# Swapping side chains on a nanobody against a phage protein

The target, a phage protein from Gammaproteobacteria: MNKNLQKTADQLQQWLTAKGYEVRTSQICHTPLLAVTGPLPSEMKARAVLSRECLAGVVREVALVRFGGCVLHWRQ

The starting nanobody, numbered sequentially along its chain: QVQLQESGGGLVQAGSSLRLACAATGSNFSSYDMGWYRQAPGKQRGMVAIIYSDGDTKYADSVKGRFTISRDNAKNTVYLQMNSLKPEDTATYYCHADKLTIYGDRVDINEYWGQGTQVTVSS

Co-folded model of the target and the binder:
């Protein structure tokens, strides 16, 4: 994994965790993935691709944000 | 640079209310996310409430419905209205400001903390 990408992912995880978000990290094809539970912060809103997912008949709002070479997946 | 000064803490009985204020000095208050965090002895500092630069808010589950964060950009001040206080709310309350800035594939995070104000809730 690119060292700059990992540093950015770590900074984002620290920033979100300090704000009380639940954050889980992993990667997909060497791209950091941050799975975040909580409302979309103002800094992310302009970059978010909003959609809905349907799991077991339950529809949920989700957002996908590409940010600093990372992918953030927001489940609101 | 941002400097933060909390006020409004004190000793109150359970069920009472308090209003904390945080006065900010420095540039560009309206662009920062503002928040209140608290730390009780022997515990980690935890988020209480955030008010984002666009006015959206986020609360810890333990305070939802009881606490309200607000900001007054004209006075460079953020407030925490604390209602129905419980002994579990006893802590030092810290004001916090941060700003995340994006530079291509990098991020920059500027953050500032106040010195804290004590809130003690007796049973």
């Amino acid at each position: 994994m690119n060292k700059n990408l990992q540093k950015t992912a770590d900074q984002l995880q620290q920033w979100l965790t300090a704000k009380g978000y639940e954050v889980r990290t992993s990667q997909i094809c060497h791209t950091p993935l941050l799975a975040v539970t909580g409302p979309l912060p103002s800094e992310m809103k302009a970059r978010a691709v909003l959609s809905r997912e349907c799991l077991a008949g339950v529809v949920r709002e989700v957002a996908l944000v590409r940010f600093g070479g990372c992918v953030l997946h927001w489940r609101q | 640079q941002v400097q933060l000064q909390e006020s409004g803490g004190g000793l109150v009985q359970a069920g009472s209310s308090l209003r904390l204020a945080c006065a900010a000095t420095g540039s560009n208050f309206s662009s920062y996310d503002m928040g209140w965090y608290r730390q009780a002895p022997g515990k980690q500092r935890g988020m209480v409430a955030i008010i984002y630069s666009d006015g959206d808010t986020k609360y810890a589950d333990s305070v939802k419905g009881r606490f309200t964060i607000s900001r007054d950009n004209a006075k460079n001040t953020v407030y925490l209205q604390m209602n129905s206080l419980k002994p579990e709310d006893t802590a030092t309350y810290y004001c916090h400001a941060d700003k995340l800035t994006i530079y291509g594939d990098r991020v920059d995070i500027n953050e500032y903390w106040g010195q804290g104000t004590q809130v003690t809730v007796s049973s």

The site on the target included a helical face carrying Thr8, Gln11, Trp15 and Lys19, a stretch from Pro39 to Arg47, and the strand residue Phe67. The nanobody approached it mainly through CDR2 and CDR3. Every structure here, and every rise, fall or tie in affinity, was a computational estimate, not a measurement.

## Phenylalanine at 52, arginine at 105

With phenylalanine in place of Tyr52 and arginine in place of Asp105, predicted affinity was higher, and this mutant became the baseline. The CDR2 ring gave up its hydrogen bond to the target's Tyr21 and rested against Lys19 as well as Pro41. In CDR3, position 105 kept its backbone hydrogen bond to the target's Thr8. Either swap could have been responsible.

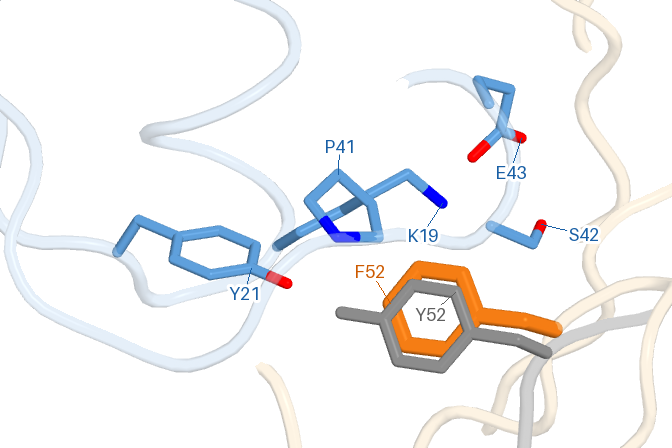
Phenylalanine (orange) in place of Tyr52 (gray), with target residues including Lys19, Tyr21 and Pro41 in blue. Each close-up shows one of several predicted models, with close polar atoms joined by dashes; some don't hold up in repeat predictions, and the text doesn't count them.

## Aspartate at 102

Aspartate in place of Ile102, in CDR3, made binding more likely, by the model, and was carried forward. Isoleucine had lain against the target's Arg47, Phe67 and Gly68. Aspartate still touched the first two, adding a salt bridge to Arg47 and a hydrogen bond to Gly68's backbone. A carboxylate plausibly suited these polar partners.

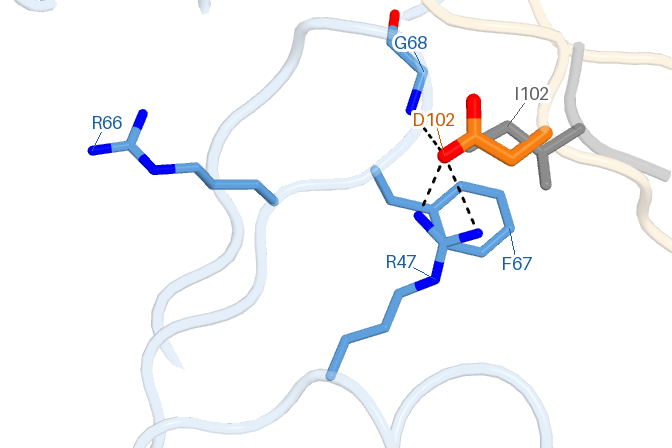
Aspartate in place of Ile102, near the target's Arg47, Phe67 and Gly68.

## Glycine at 54 and 102, phenylalanine at 58

Glycine in place of both Asp54 and Asp102, with phenylalanine in place of Lys58, left predicted affinity far lower. No reliable complex emerged. The swaps removed the acids paired with the target's Lys45 and Arg47 and changed the residue beside its Gly20, so the cause remained unclear.

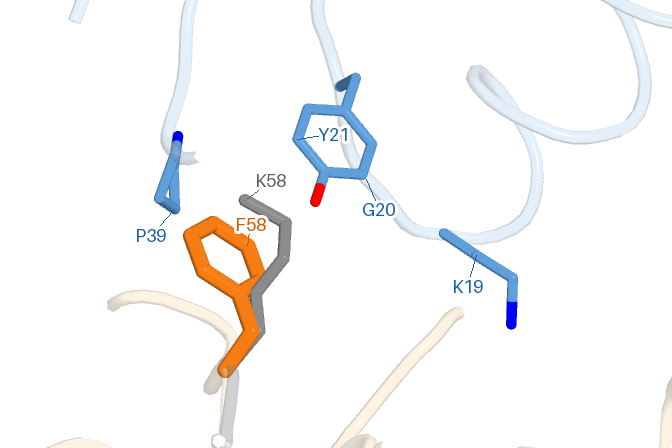
Phenylalanine in place of Lys58, overlaid on the earlier pose near the target's Gly20 and Tyr21.

## Alanine at 52, glutamate at 53, arginine at 58

Alanine in place of Phe52, glutamate in place of Ser53 and arginine in place of Lys58 left predicted affinity about level, so the baseline stayed. Alanine lost the target's Pro41, and glutamate traded a hydrogen bond to Ser42 for a position near the like-charged Glu43. Arginine's hydrogen bonds to the target backbone at Lys19 and Gly20 may have compensated.

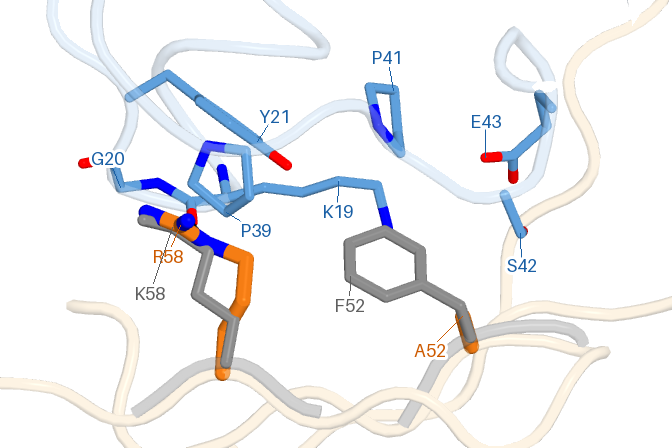
Arginine in place of Lys58 and alanine in place of Phe52, near the target's Lys19, Gly20 and Pro41.

## Arginine at 33, serine at 106

The mutant with arginine in place of Asp33 and serine in place of Arg106 was much less likely to bind, by the model. In CDR1, Asp33 had paired with the target's Lys19. Arginine paired with Glu43 instead, but brought positive charge close to Lys19. That seemed the likelier culprit, since either residue at 106 only grazed the target.

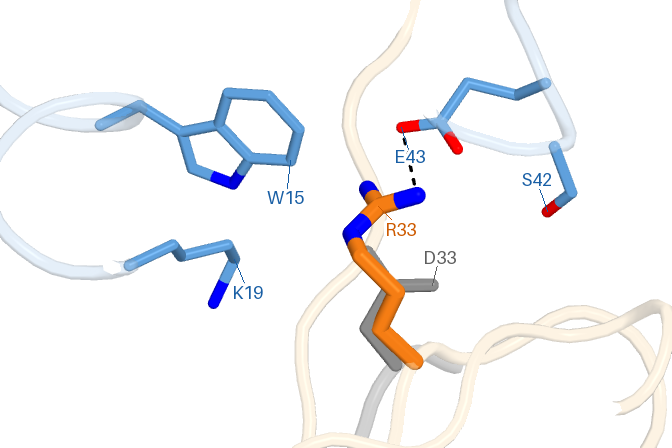
Arginine in place of Asp33, near the target's Trp15, Lys19 and Glu43.

## Threonine at 53, tyrosine at 54, proline at 105

Threonine in place of Ser53, tyrosine in place of Asp54 and proline in place of Arg105 gave higher predicted affinity and a new baseline. Threonine gripped the target's Ser42 more extensively. Tyrosine gave up the salt bridge to Lys45 but lay along Leu40, Ser42 and Lys45, hydrogen-bonding to Leu40's backbone. Where arginine had made only glancing contact, proline settled on the target's Leu5 and made a backbone hydrogen bond to Thr8.

The nanobody's Asp33 also switched from Lys19 to Ser42, and its Asp56 lost Lys45. Closer fit apparently outweighed the lost salt bridges, though no swap could be credited alone.

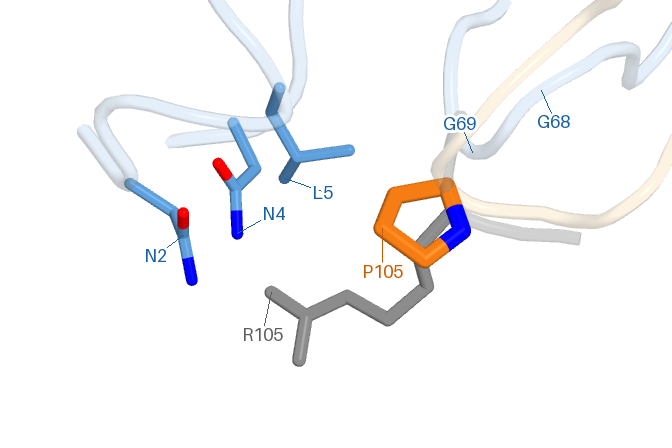
Proline in place of Arg105, near the target's Asn4, Leu5 and Gly68.

## Arginine at 53, alanine at 102

Predicted affinity was far lower with arginine in place of Thr53 and alanine in place of Asp102. Arginine formed a salt bridge with the target's Glu43, but both position 53 and the nanobody's Asp33 let go of Ser42. Alanine kept only the target's Phe67. Both loops had lost polar anchors.

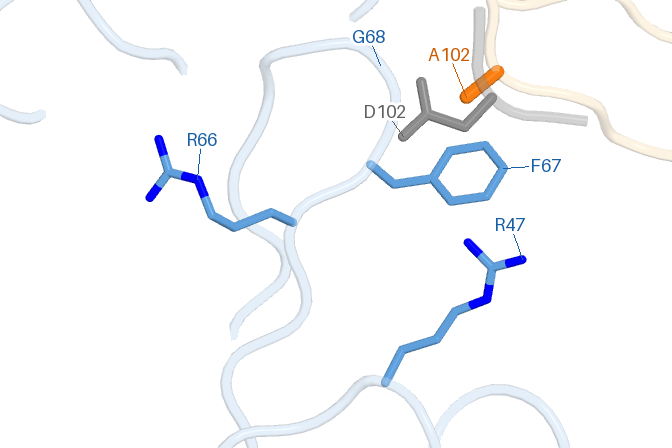
Alanine in place of Asp102, near the target's Arg47, Phe67 and Gly68.

## Arginine at 58

On its own, arginine in place of Lys58 lowered predicted affinity. It preserved the charge and the hydrogen bond to the target's Gly20 backbone, but no longer nestled against that glycine. The broader tip may have fitted this baseline less well, although the earlier triple mutant had tolerated it.

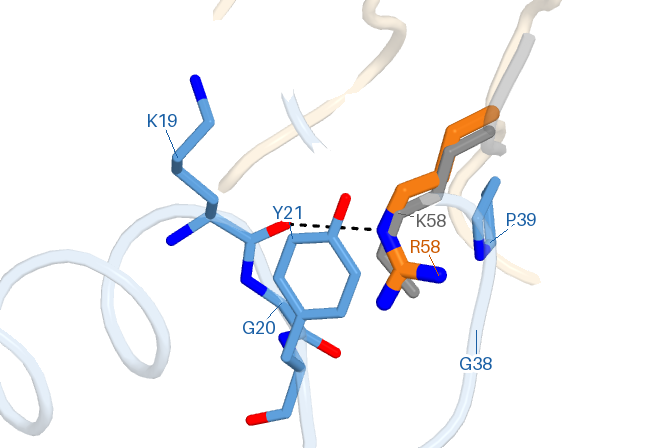
Arginine in place of Lys58, near the target's Gly20, Tyr21 and Pro39.

## Tryptophan at 54, leucine at 109

Tryptophan in place of Tyr54, with leucine in place of Ile109, made binding less likely, by the model. Tryptophan kept the hydrogen bond to the target's Leu40 but lost the packing there, while leucine held Trp15 and lost Gln11. The nanobody's Lys58 also lost its bond to Gly20. Similar chemistry seemingly did not guarantee a similar fit.

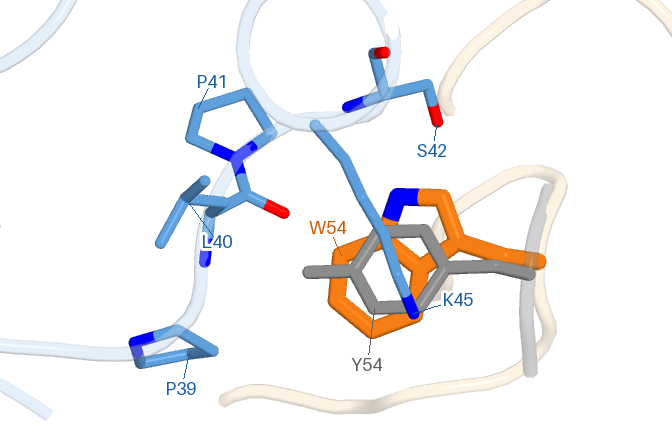
Tryptophan in place of Tyr54, near the target's Leu40, Ser42 and Lys45.

## Valine at 101, glycine at 102

Valine in place of Thr101 and glycine in place of Asp102 yielded lower predicted affinity. Position 101 had little contact before or after. Glycine dropped the links to the target's Arg47 and Gly68, and other CDR3 contacts slipped from Leu5 and Gln11, perhaps because the loop became more flexible.

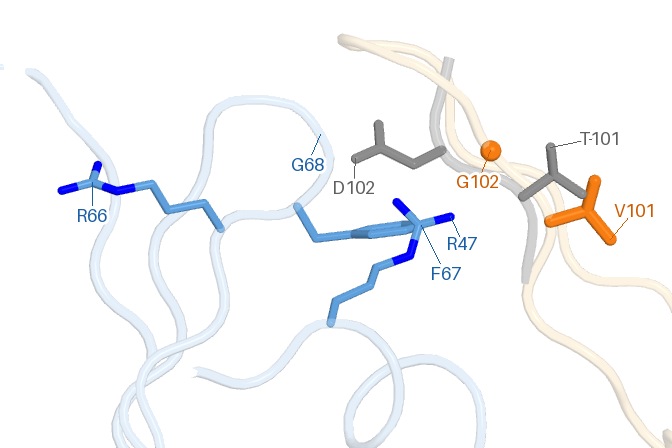
Glycine in place of Asp102 and valine in place of Thr101, near the target's Arg47 and Phe67.

## Tryptophan at 54, asparagine at 98

With tryptophan in place of Tyr54 and asparagine in place of Asp98, the model found binding far less likely. Neutral asparagine kept CDR3's hydrogen bond to the target's Trp15 but lost the salt bridge to Lys19. The fall exceeded that of the previous tryptophan mutant, suggesting that the charge mattered, although this time tryptophan also lost its hydrogen bond to Leu40.

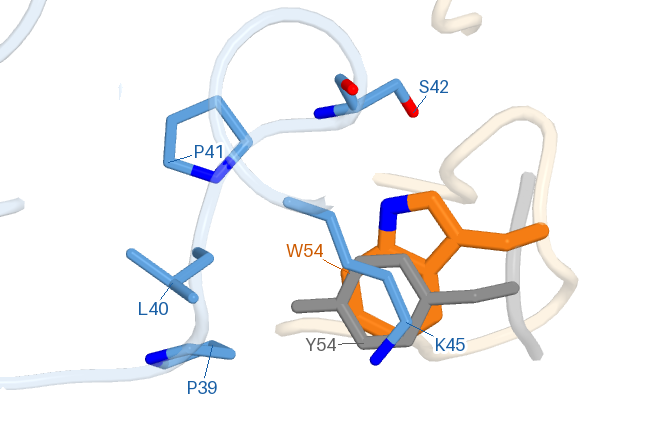
Tryptophan in place of Tyr54, beside the target's Leu40, Pro41 and Ser42.

## Leucine at 58

Leucine in place of Lys58 sent predicted affinity far lower, and the model could not settle on a pose. Lysine had lain along the target's Gly20, Tyr21 and Pro39, donating a hydrogen bond to Gly20's backbone. Leucine probably lacked both the reach and the polar tip this spot needed.

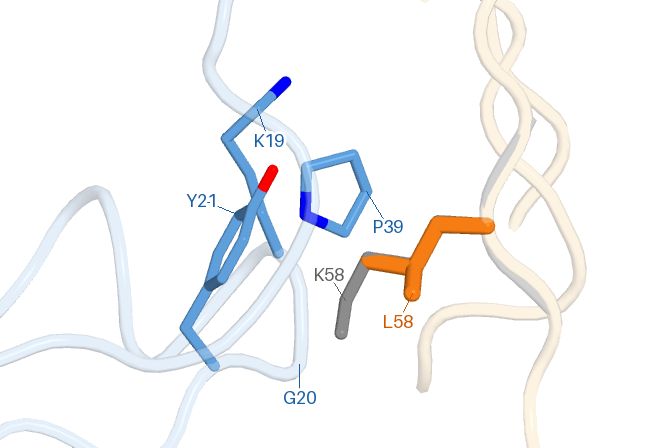
Leucine in place of Lys58, overlaid on the earlier pose near the target's Gly20, Tyr21 and Pro39.

## Alanine at 100, glutamate at 102, valine at 109

Alanine in place of Leu100, glutamate in place of Asp102 and valine in place of Ile109 left predicted affinity essentially unchanged, and were not kept. Glutamate reproduced aspartate's contacts. The smaller hydrophobic residues lost the target's Glu43 and Gln11, but both still reached Trp15, which may have sufficed.

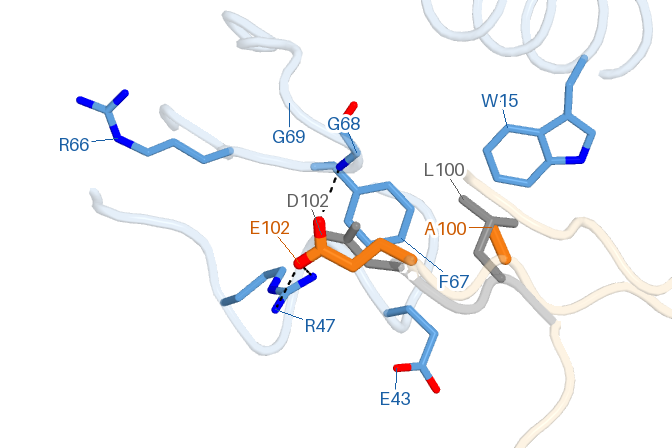
Glutamate in place of Asp102 and alanine in place of Leu100, near the target's Trp15, Arg47 and Phe67.

## Leucine at 52, histidine at 104, threonine at 107

Binding was far less likely, by the model, with leucine in place of Phe52, histidine in place of Gly104 and threonine in place of Val107. Leucine lost the target's Leu40, histidine found no stable partner, and threonine kept Phe67 but left Thr8 and Gln11. The nanobody's Pro105 also lost Leu5 and Thr8, suggesting that CDR3 had loosened from the helix.

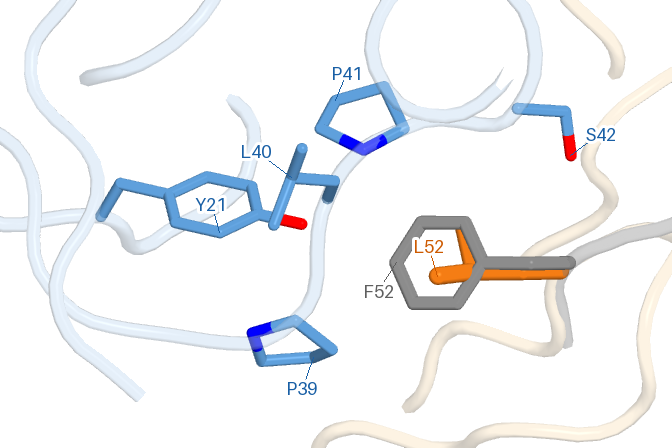
Leucine in place of Phe52, near the target's Pro39, Leu40 and Pro41.

## Leucine at 102

Leucine in place of Asp102 made little difference to predicted affinity, so aspartate stayed. Leucine touched only the target's Phe67, giving up Arg47 and Gly68. The salt bridge was thus dispensable here, perhaps offset by hydrophobic contact. The contacts did not explain why leucine matched aspartate when isoleucine had earlier trailed it.

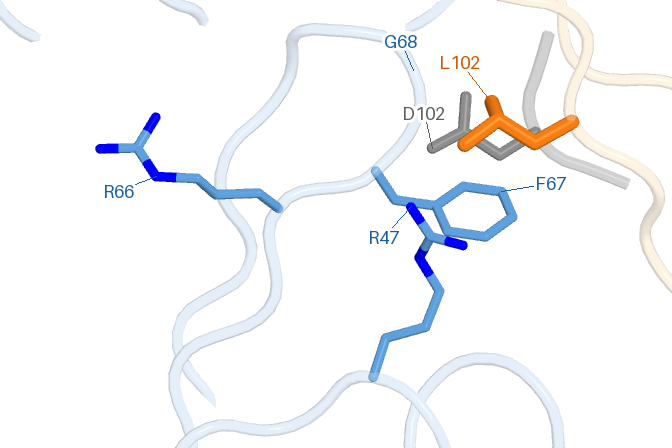
Leucine in place of Asp102, near the target's Arg47 and Phe67.

## Phenylalanine at 100

With phenylalanine in place of Leu100, the mutant was about as likely to bind, by the model, and the baseline held. The ring kept the target's Trp15 and Phe67 and added Leu12, Lys19, Pro41 and Met44. However, the nanobody's Asp98 lost its hydrogen bond to Trp15, and other CDR3 contacts slipped, possibly cancelling the benefit.

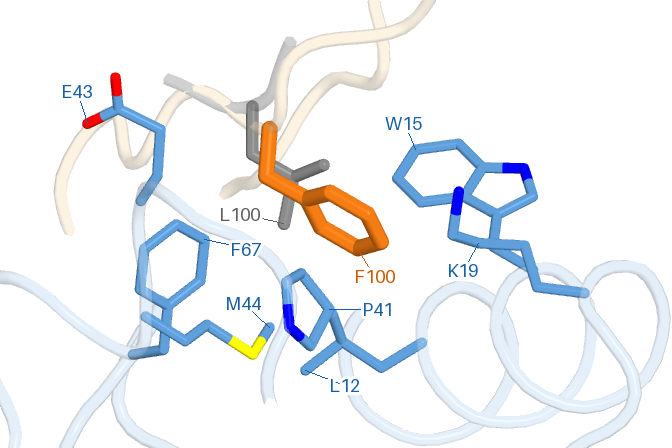
Phenylalanine in place of Leu100, among the target's Leu12, Trp15, Met44 and Phe67.

## The resulting nanobody

The best design overall carried Phe52, Thr53, Tyr54, Asp102 and Pro105, with a confidently modelled interface and far higher predicted affinity than the start.

Its sequence: QVQLQESGGGLVQAGSSLRLACAATGSNFSSYDMGWYRQAPGKQRGMVAIIFTYGDTKYADSVKGRFTISRDNAKNTVYLQMNSLKPEDTATYYCHADKLTDYGPRVDINEYWGQGTQVTVSS

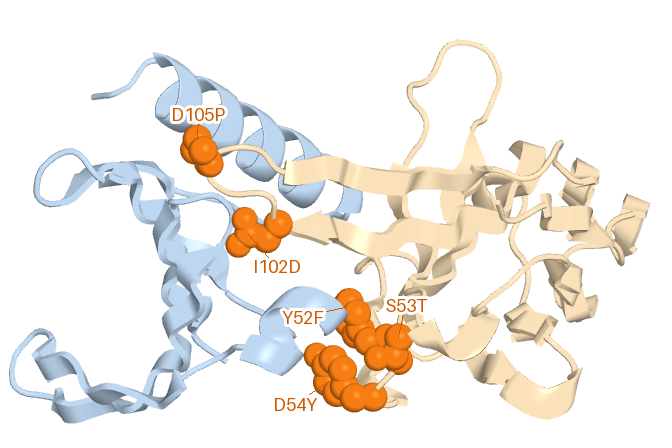
The final complex, with the target pale blue, the nanobody pale orange and side chains differing from the start as orange spheres.

## What the predictions favored

In CDR2, the predictions favored close fit along the target's Pro39 to Lys45: phenylalanine at 52, threonine at 53 sharing Ser42 with CDR1's Asp33, and tyrosine at 54, though none was tested alone. The clearest preference was for lysine at 58, against the target's Gly20 backbone.

In CDR3, they favored aspartate at 98 facing the target's Lys19, and nonpolar side chains at 100, 105, 107 and 109 covering its Leu5, Thr8, Gln11, Trp15 and Phe67. Extra bulk at 100 brought no predicted gain. Position 102 accepted an acid paired with the target's Arg47, or leucine against Phe67.

The clearest swaps to avoid were leucine and, less severely, arginine at 58. Arginine at 33 or 53, tryptophan at 54, asparagine at 98, glycine or alanine at 102, histidine at 104 and threonine at 107 appeared only in mutants with lower predicted affinity, but always alongside other swaps.